A glutamine on a loop of the target, a DUF4258 domain-containing protein from Micrococcales, stands out in this site because both chains of the starting antibody Fv converge on it. Every structure and outcome here is computed, and no binding has been measured.

Target sequence: MPIEWTTSAGKHKVPREDVLYAIANATGSEELQGHPGETTTVYVGHPHGQTDRYIEVIVAVRPPATLTIFHAMPLTDLYRHLI

Starting Fv: VH: QVQLQESGPGLVKPSETLSLTCTVSGGSISTGGYLWGWIRQPPGKGLEWIGSIYYSGFPYYNPSLKSRVTISVDTSKNQFSLKMNSMTAADTAVYYCARLQVVFGNYGGGKSSVYFSYWGQGTLVTVSS VL: QSALTQPPSVSGAPGQRVAISCTGSSANIGAGYAVHWYQQLPRTAPKLLIYGNEIRASGVPDRFSGSQSGTSASLVITGLQPEDEADYFCQSNEDDGTITVFGTGTKVTVL

This is the structural model for those sequences.
Amino acid sequence: MPIEWTTSAGKHKVPREDVLYAIANATGSEELQGHPGETTTVYVGHPHGQTDRYIEVIVAVRPPATLTIFHAMPLTDLYRHLI
Amino acid sequence: QVQLQESGPGLVKPSETLSLTCTVSGGSISTGGYLWGWIRQPPGKGLEWIGSIYYSGFPYYNPSLKSRVTISVDTSKNQFSLKMNSMTAADTAVYYCARLQVVFGNYGGGKSSVYFSYWGQGTLVTVSS
Amino acid sequence: QSALTQPPSVSGAPGQRVAISCTGSSANIGAGYAVHWYQQLPRTAPKLLIYGNEIRASGVPDRFSGSQSGTSASLVITGLQPEDEADYFCQSNEDDGTITVFGTGTKVTVL
Repeated sequence: MPIEWTTSAGKHKVPREDVLYAIANATGSEELQGHPGETTTVYVGHPHGQTDRYIEVIVAVRPPATLTIFHAMPLTDLYRHLI
Repeated sequence: QVQLQESGPGLVKPSETLSLTCTVSGGSISTGGYLWGWIRQPPGKGLEWIGSIYYSGFPYYNPSLKSRVTISVDTSKNQFSLKMNSMTAADTAVYYCARLQVVFGNYGGGKSSVYFSYWGQGTLVTVSS
Repeated sequence: QSALTQPPSVSGAPGQRVAISCTGSSANIGAGYAVHWYQQLPRTAPKLLIYGNEIRASGVPDRFSGSQSGTSASLVITGLQPEDEADYFCQSNEDDGTITVFGTGTKVTVL
């Protein structure tokens, strides 16, 4: 499954391996409003297994198999309910 | 389709606490991804956001009102509520409840944003001595 | 609290085009927060018209359109109809989406 990374996904300098770890080990997630034809989800999780910090990652999936990561940064108050 | 209905007293005495409830039908308040909010509109004036809450109970408040506002949810009744302390004549307004949704702006530099997808019909609250 | 600035009123004859501006700041529209628009018919609740700067809500005619540039946004109504006579509010966010700010409101009058 191809993963696309936008320029905005790197804006806050979260390493890609940390982003993938947080998605795979998310403590919470929920659907957001996105572009028509896509499913957009926010994930909240740790960037790795040896920290109490959280990051937020926003991902869009466009059928049949395109996954785009366009946002990753330290957790903001808007998504703290997903811890 | 989701529908929202405000309920509560239409008259409140100065210095007393306003309590309003919003009943949600046509959908579950426990569905993730939504916030549930309160907005007011003084007669003939504009809209003022009071606060919002996730069904988990995690709230956000207008900083100018935060000291006297509490928003809560009761998922078992499919309801959320507003309490506003120390009411004055300046608080006379139509009070609306609403469902909020989160949208992210363009991929190249946008931010998370919230908008009000459904509104209740509103209830007039008059503060009178 | 900051507010988004709108003209108090605009008017047009049936069939004409009107535009409503919404001026924000670097803290809201200029920071990349989307602009949303609501129509409030007389004695009714506001109704979502446009979200995400330009996306029409379900059932909204395509004569309504929205755009955003810099720190400002615009709602355009073409082919103005008598039933478009209403108040219109823009809305955006600040502080990572945790703060909501409304515009001052614009009354549209159909002549």

Numbering runs sequentially along each chain, not by an antibody scheme, and three-letter residues without a chain label belong to the target. The glutamine is Gln33. CDR-H3 lies along it and reaches Ile58, Phe70 and His71, while CDR-H2 and CDR-L3 cover the stretch from Thr76 to His81. Each design is compared with the parent sequence, the best so far.

Changing heavy-chain tyrosine 54 to arginine and phenylalanine 104 to tyrosine is predicted to stabilize the complex. In CDR-H2, the arginine keeps the hydrogen bond to the Leu78 backbone and the packing against His81, adding a Glu30 salt bridge and a His81 hydrogen bond. In CDR-H3, the new tyrosine still covers Ile58, Phe70 and His71, and gains bonds to His71 and the Gln33 backbone. Either change may help, and both carry forward.

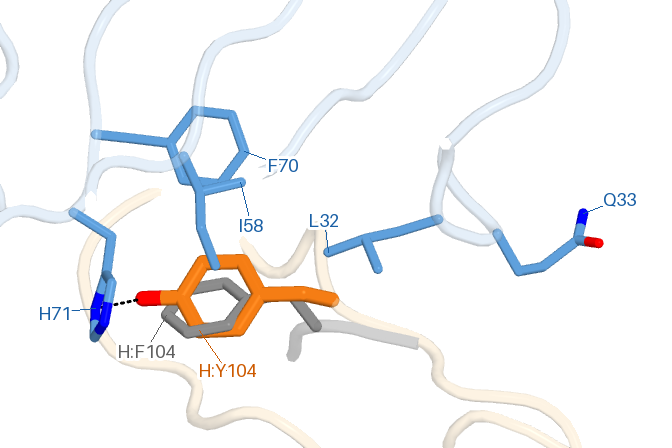
Heavy-chain phenylalanine 104 (gray) to tyrosine (orange), with target residues including Gln33, Phe70 and His71 in blue. Throughout, dashed lines are the polar contacts of just the one model drawn; some don't hold up in repeat predictions, and the text doesn't count them.

Returning heavy-chain arginine 54 to tyrosine, with heavy-chain phenylalanine 58 to tyrosine, is predicted to destabilize the complex. Heavy-chain Tyr58 reaches His81 as well as Arg80, but position 54 loses its salt bridge and His81 hydrogen bond, probably the greater cost.

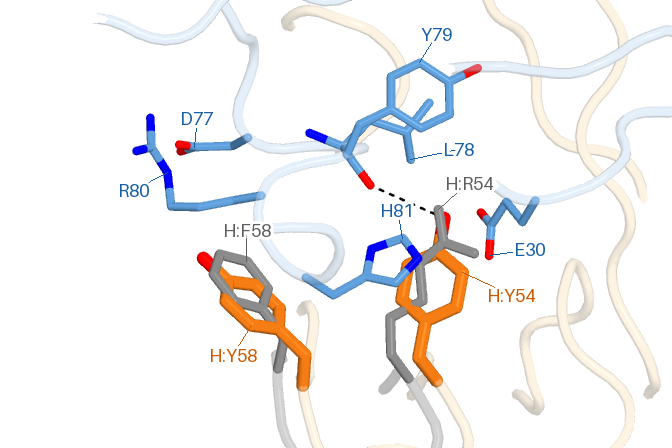
Heavy-chain arginine 54 and phenylalanine 58, each to tyrosine, beside Glu30, Arg80 and His81.

With heavy-chain tyrosine 60 to glutamine and tyrosine 104 to phenylalanine, predicted stability is about the same, and the parent sequence stays. Position 60 gives up its hold on Asp77 and Leu78, and position 104 its hydrogen bonds. New packing elsewhere against His81 and Gln33 may compensate.

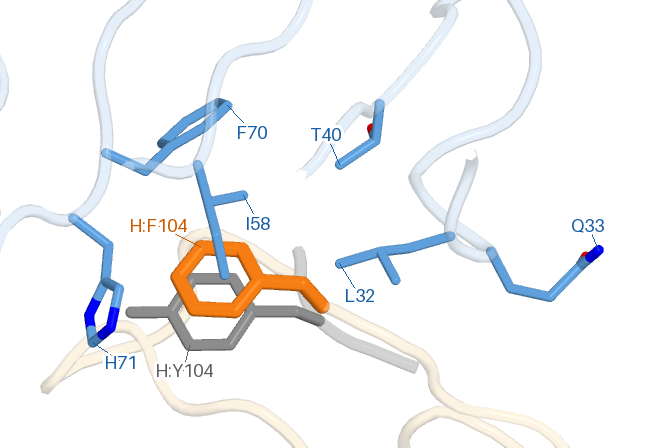
Heavy-chain tyrosine 104 to phenylalanine, among Ile58, Phe70 and His71.

Heavy-chain valine 102 to phenylalanine and tyrosine 104 to leucine are together predicted to destabilize the complex. The phenylalanine extends from Leu32 to Leu78 and Tyr79, while the leucine keeps the packing but not the hydrogen bonds. The antibody shifts and loses bonds to Glu30 and Asp77, which may outweigh the added hydrophobic contact.

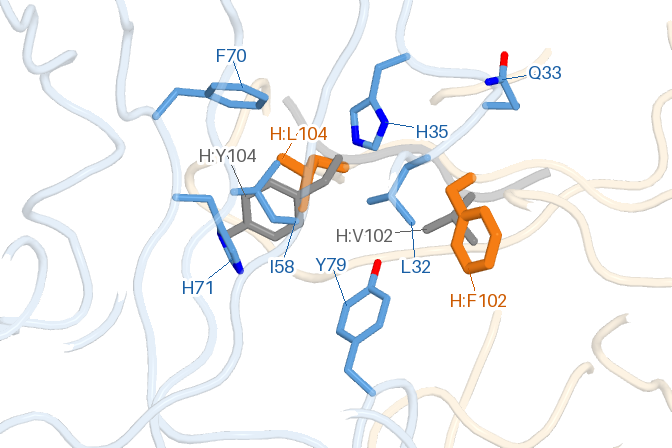
Heavy-chain valine 102 to phenylalanine and tyrosine 104 to leucine, near Leu32, Phe70 and Tyr79.

Pairing heavy-chain arginine 54 to tryptophan with light-chain tyrosine 51 to threonine is predicted to destabilize the complex. Tryptophan preserves the bonds to Leu78 and His81 but cannot form a salt bridge, although heavy-chain Tyr55 picks up Glu30. The shorter threonine, in the framework, loses touch with Gln33.

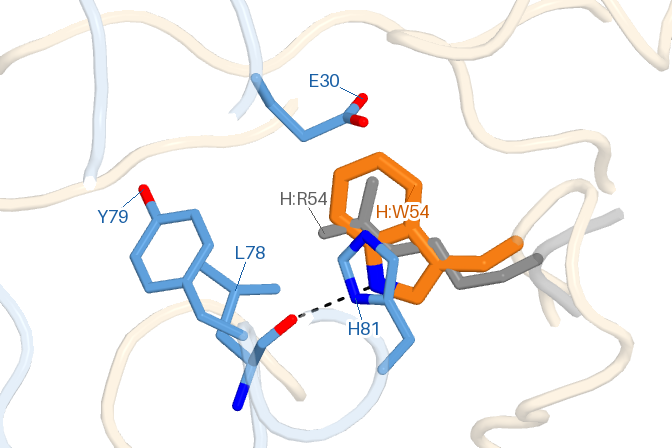
Heavy-chain arginine 54 to tryptophan, beside Glu30, Leu78 and His81.

Heavy-chain glycine 108 to phenylalanine with light-chain glycine 97 to arginine is predicted to destabilize the complex severely. The glycines only graze Ser8 and Leu78, respectively, and the changed antibody cannot be placed reliably. One or both loops may lack room for such large side chains.

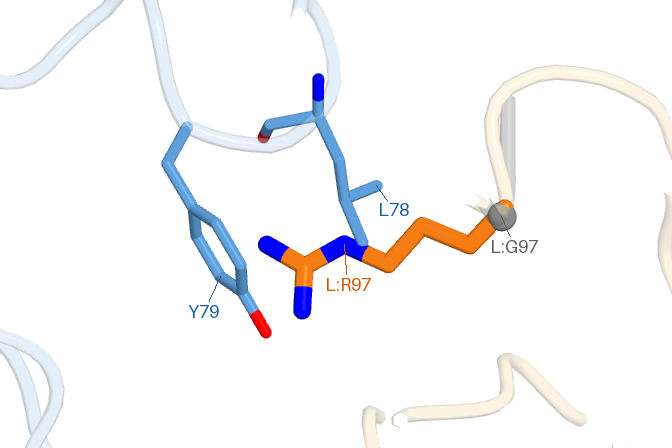
Light-chain glycine 97 to arginine, near Leu78 and Tyr79.

A design with heavy-chain arginine 54 to threonine and glycine 108 to proline is predicted to destabilize the complex greatly. No dependable arrangement emerges, so new contacts cannot be read. Threonine lacks the length and charge to bridge to Glu30, and proline may constrain CDR-H3.

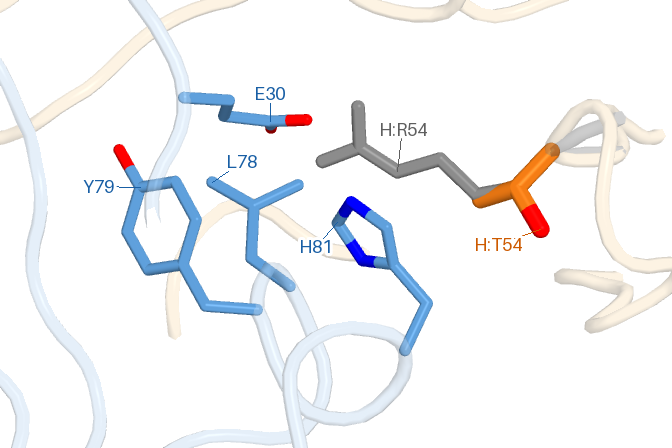
Heavy-chain arginine 54 to threonine, with Glu30, Leu78 and His81.

Changing heavy-chain arginine 54 to alanine and tyrosine 104 to tryptophan is predicted to destabilize the complex sharply. The antibody's placement is uncertain. Alanine cannot supply the arginine's polar bonds, and tryptophan may be too broad for the patch around Phe70.

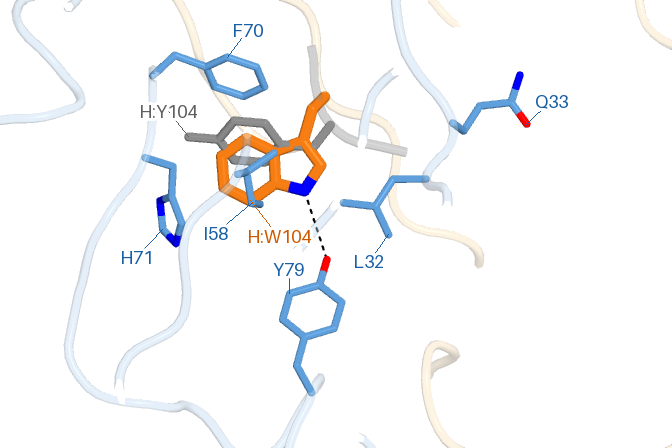
Heavy-chain tyrosine 104 to tryptophan, among Ile58, Phe70 and His71.

Together, heavy-chain arginine 54 to lysine and phenylalanine 58 to tyrosine are predicted to destabilize the complex greatly. Lysine keeps the salt bridge and Leu78 bond but loses the His81 bond, the tyrosine trades Arg80 for His81, and packing against Asp77 and Gln33 thins. Charge alone seems insufficient, perhaps because arginine's branched tip can serve more partners at once.

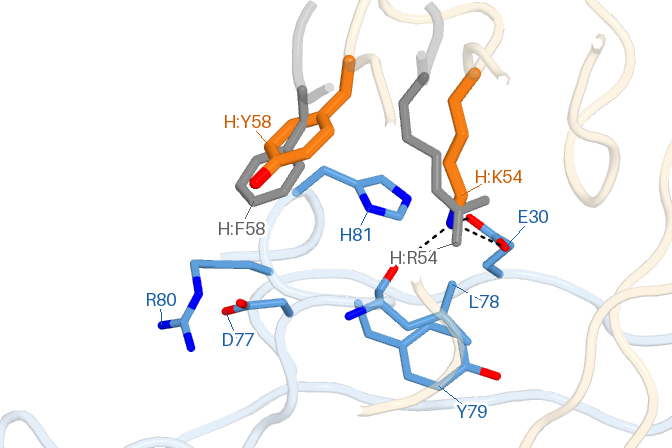
Heavy-chain arginine 54 to lysine and phenylalanine 58 to tyrosine, beside Glu30, Arg80 and His81.

Heavy-chain arginine 54 to threonine, now with heavy-chain tyrosine 115 to histidine, is predicted to destabilize the complex severely. There is no trustworthy pose to inspect. Since the tyrosine only brushes Gln33 in the parent sequence, losing the arginine's network is the likelier cause.

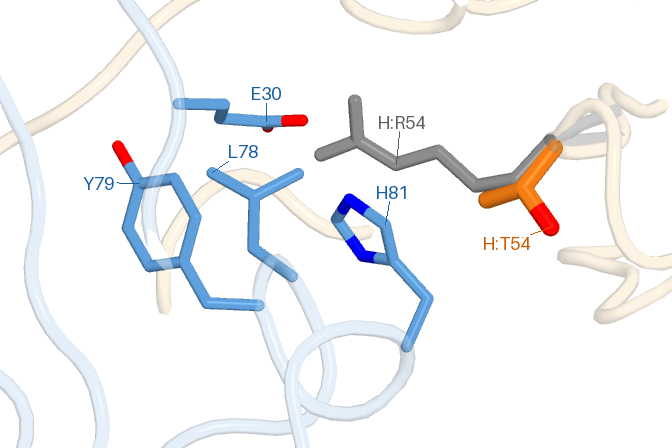
Heavy-chain arginine 54 to threonine, near Glu30, Tyr79 and His81.

Heavy-chain phenylalanine 58 to tyrosine and tyrosine 104 to phenylalanine are predicted to leave stability essentially unchanged, and neither is kept. Both rings retain their packing, although position 104 loses its hydrogen bonds. This suggests that its ring matters more than its hydroxyl.

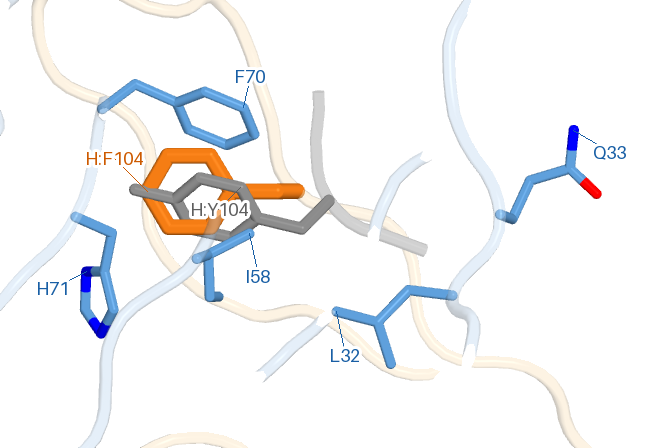
Heavy-chain tyrosine 104 to phenylalanine, beside Gln33, Phe70 and His71.

Combining heavy-chain tyrosine 104 to phenylalanine and glycine 105 to asparagine is predicted to stabilize the complex. The phenylalanine loses the His71 bond but keeps its packing and the Gln33 backbone bond. The new asparagine makes no lasting contact where glycine grazed His35, yet neighboring heavy-chain Asn106 now rests against Phe70, possibly through an adjustment of the loop. Both changes enter the parent sequence.

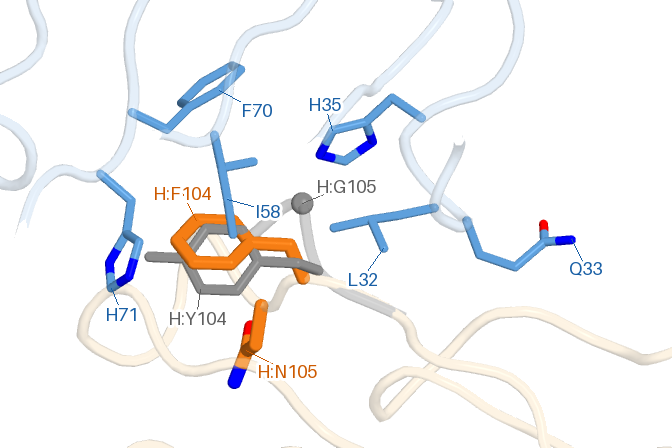
Heavy-chain tyrosine 104 to phenylalanine and glycine 105 to asparagine, near Gln33, His35 and Phe70.

Heavy-chain glycine 32 to tyrosine with light-chain glycine 97 to aspartate is predicted to destabilize the complex sharply. In CDR-H1, the tyrosine skims Glu30 much as glycine does. In CDR-L3, the aspartate leans on Leu78 but sits near Glu56, probably causing repulsion, and light-chain Asp96 loses Thr76.

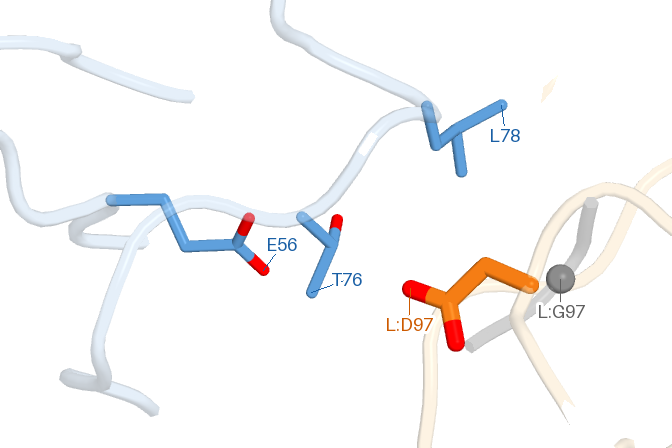
Light-chain glycine 97 to aspartate, with Glu56, Thr76 and Leu78.

Changing heavy-chain tyrosine 107 to arginine and light-chain isoleucine 55 to leucine is predicted to stabilize the complex. Arginine takes over the packing against His35. In CDR-L2, leucine meets Pro36, whereas isoleucine has no consistent contact, so its different branching may suit that nonpolar ring. Their contributions cannot be separated, and both carry forward.

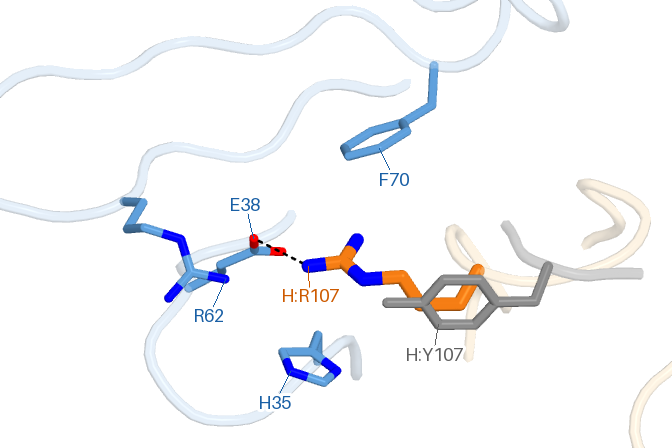
Heavy-chain tyrosine 107 to arginine, near His35, Glu38 and Arg62.

Heavy-chain glycine 32 to phenylalanine and tyrosine 115 to asparagine are predicted to destabilize the complex. The phenylalanine gains packing against Glu30 and Leu82, and the asparagine replaces ring contact with a hydrogen bond to Gln33. These contacts do not readily explain the decline.

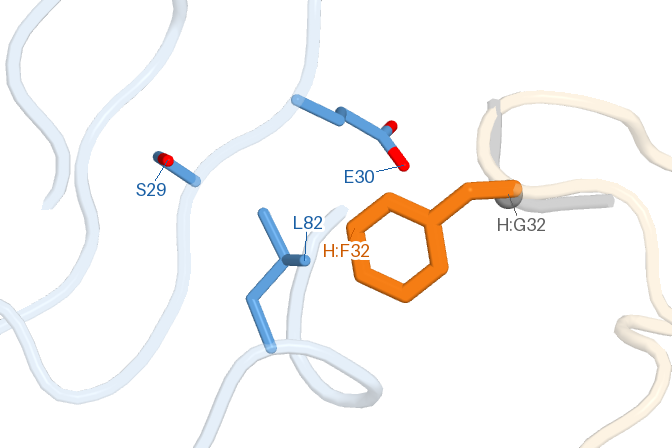
Heavy-chain glycine 32 to phenylalanine, beside Ser29, Glu30 and Leu82.

A design carrying heavy-chain glycine 33 to leucine and tyrosine 115 to leucine is predicted to destabilize the complex greatly. Position 33 exchanges its backbone hydrogen bond to Glu30 for contact with Glu31, and position 115 lets go of Gln33. Glycine's small size may be what allows that backbone bond.

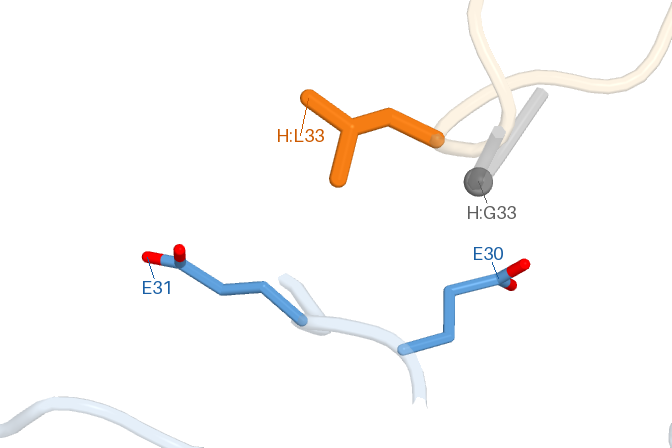
Heavy-chain glycine 33 to leucine, next to Glu30 and Glu31.

Heavy-chain asparagine 106 to leucine with light-chain aspartate 96 to glutamine is predicted to destabilize the complex. Leucine stays against Phe70 but cannot make the asparagine's hydrogen bond to Glu38. The glutamine keeps Thr76 and adds Met73, apparently without offsetting that loss.

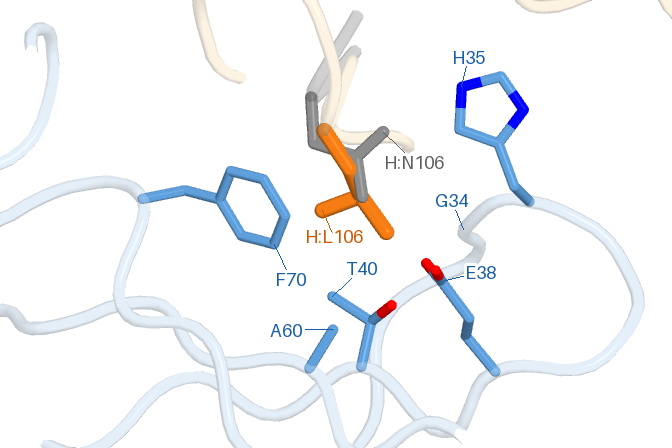
Heavy-chain asparagine 106 to leucine, among His35, Glu38 and Phe70.

With heavy-chain tyrosine 115 to arginine and light-chain tyrosine 51 to phenylalanine, the complex is predicted to be about as stable as before, so the parent sequence stands. Arginine keeps the packing against Gln33 and adds a hydrogen bond, while phenylalanine turns a glancing contact with it into a fuller one. The extra contacts bring no evident gain.

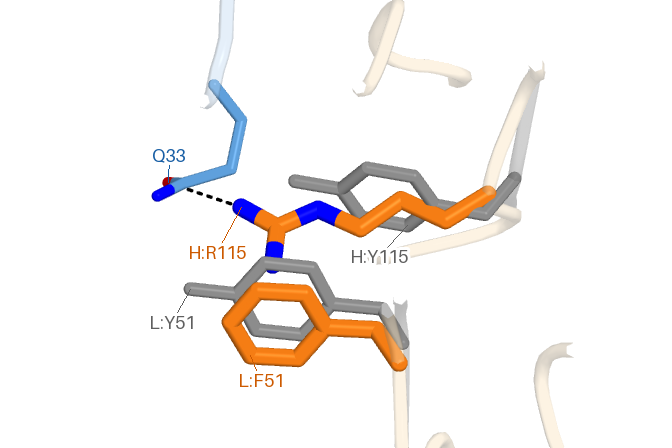
Heavy-chain tyrosine 115 to arginine and light-chain tyrosine 51 to phenylalanine, around Gln33.

The best design differs from the start by heavy-chain Arg54, Asn105 and Arg107 and light-chain Leu55, with heavy-chain position 104 back at phenylalanine. It is predicted to form a far more stable complex than the starting Fv, with a confidently modelled interface, although heavy-chain Lys111 lies near the similarly charged Lys11.

Final Fv: VH: QVQLQESGPGLVKPSETLSLTCTVSGGSISTGGYLWGWIRQPPGKGLEWIGSIRYSGFPYYNPSLKSRVTISVDTSKNQFSLKMNSMTAADTAVYYCARLQVVFNNRGGGKSSVYFSYWGQGTLVTVSS VL: QSALTQPPSVSGAPGQRVAISCTGSSANIGAGYAVHWYQQLPRTAPKLLIYGNELRASGVPDRFSGSQSGTSASLVITGLQPEDEADYFCQSNEDDGTITVFGTGTKVTVL

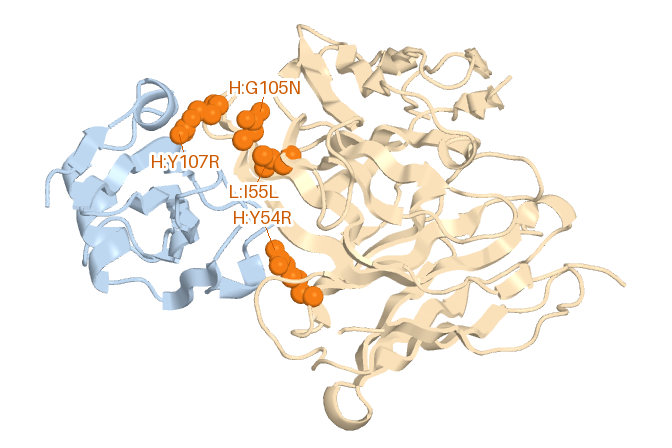
The final complex, with the target pale blue, the antibody pale orange and side chains that differ from the start as orange spheres.

For this target, the predictions favor arginine at heavy-chain 54, linking Glu30, Leu78 and His81. Every design replacing it fares worse, though each includes a second change. They also favor phenylalanine or tyrosine at heavy-chain 104 over Ile58, Phe70 and His71, and a compact valine at heavy-chain 102, whose backbone pairs with Gln33. Around this core, heavy-chain Asn106 offers Glu38 a hydrogen bond, while heavy-chain Arg107 and light-chain Leu55 cover His35 and Pro36. Heavy-chain 115 appears to suit a side chain long enough to lie against Gln33, such as tyrosine or arginine.

The predictions argue against bulky replacements for heavy-chain Gly32 and Gly33, phenylalanine or proline in place of heavy-chain Gly108, and charged replacements for light-chain Gly97, notably an acid near Glu56. Each of these cautions rests on paired changes, but together they favor keeping those glycines.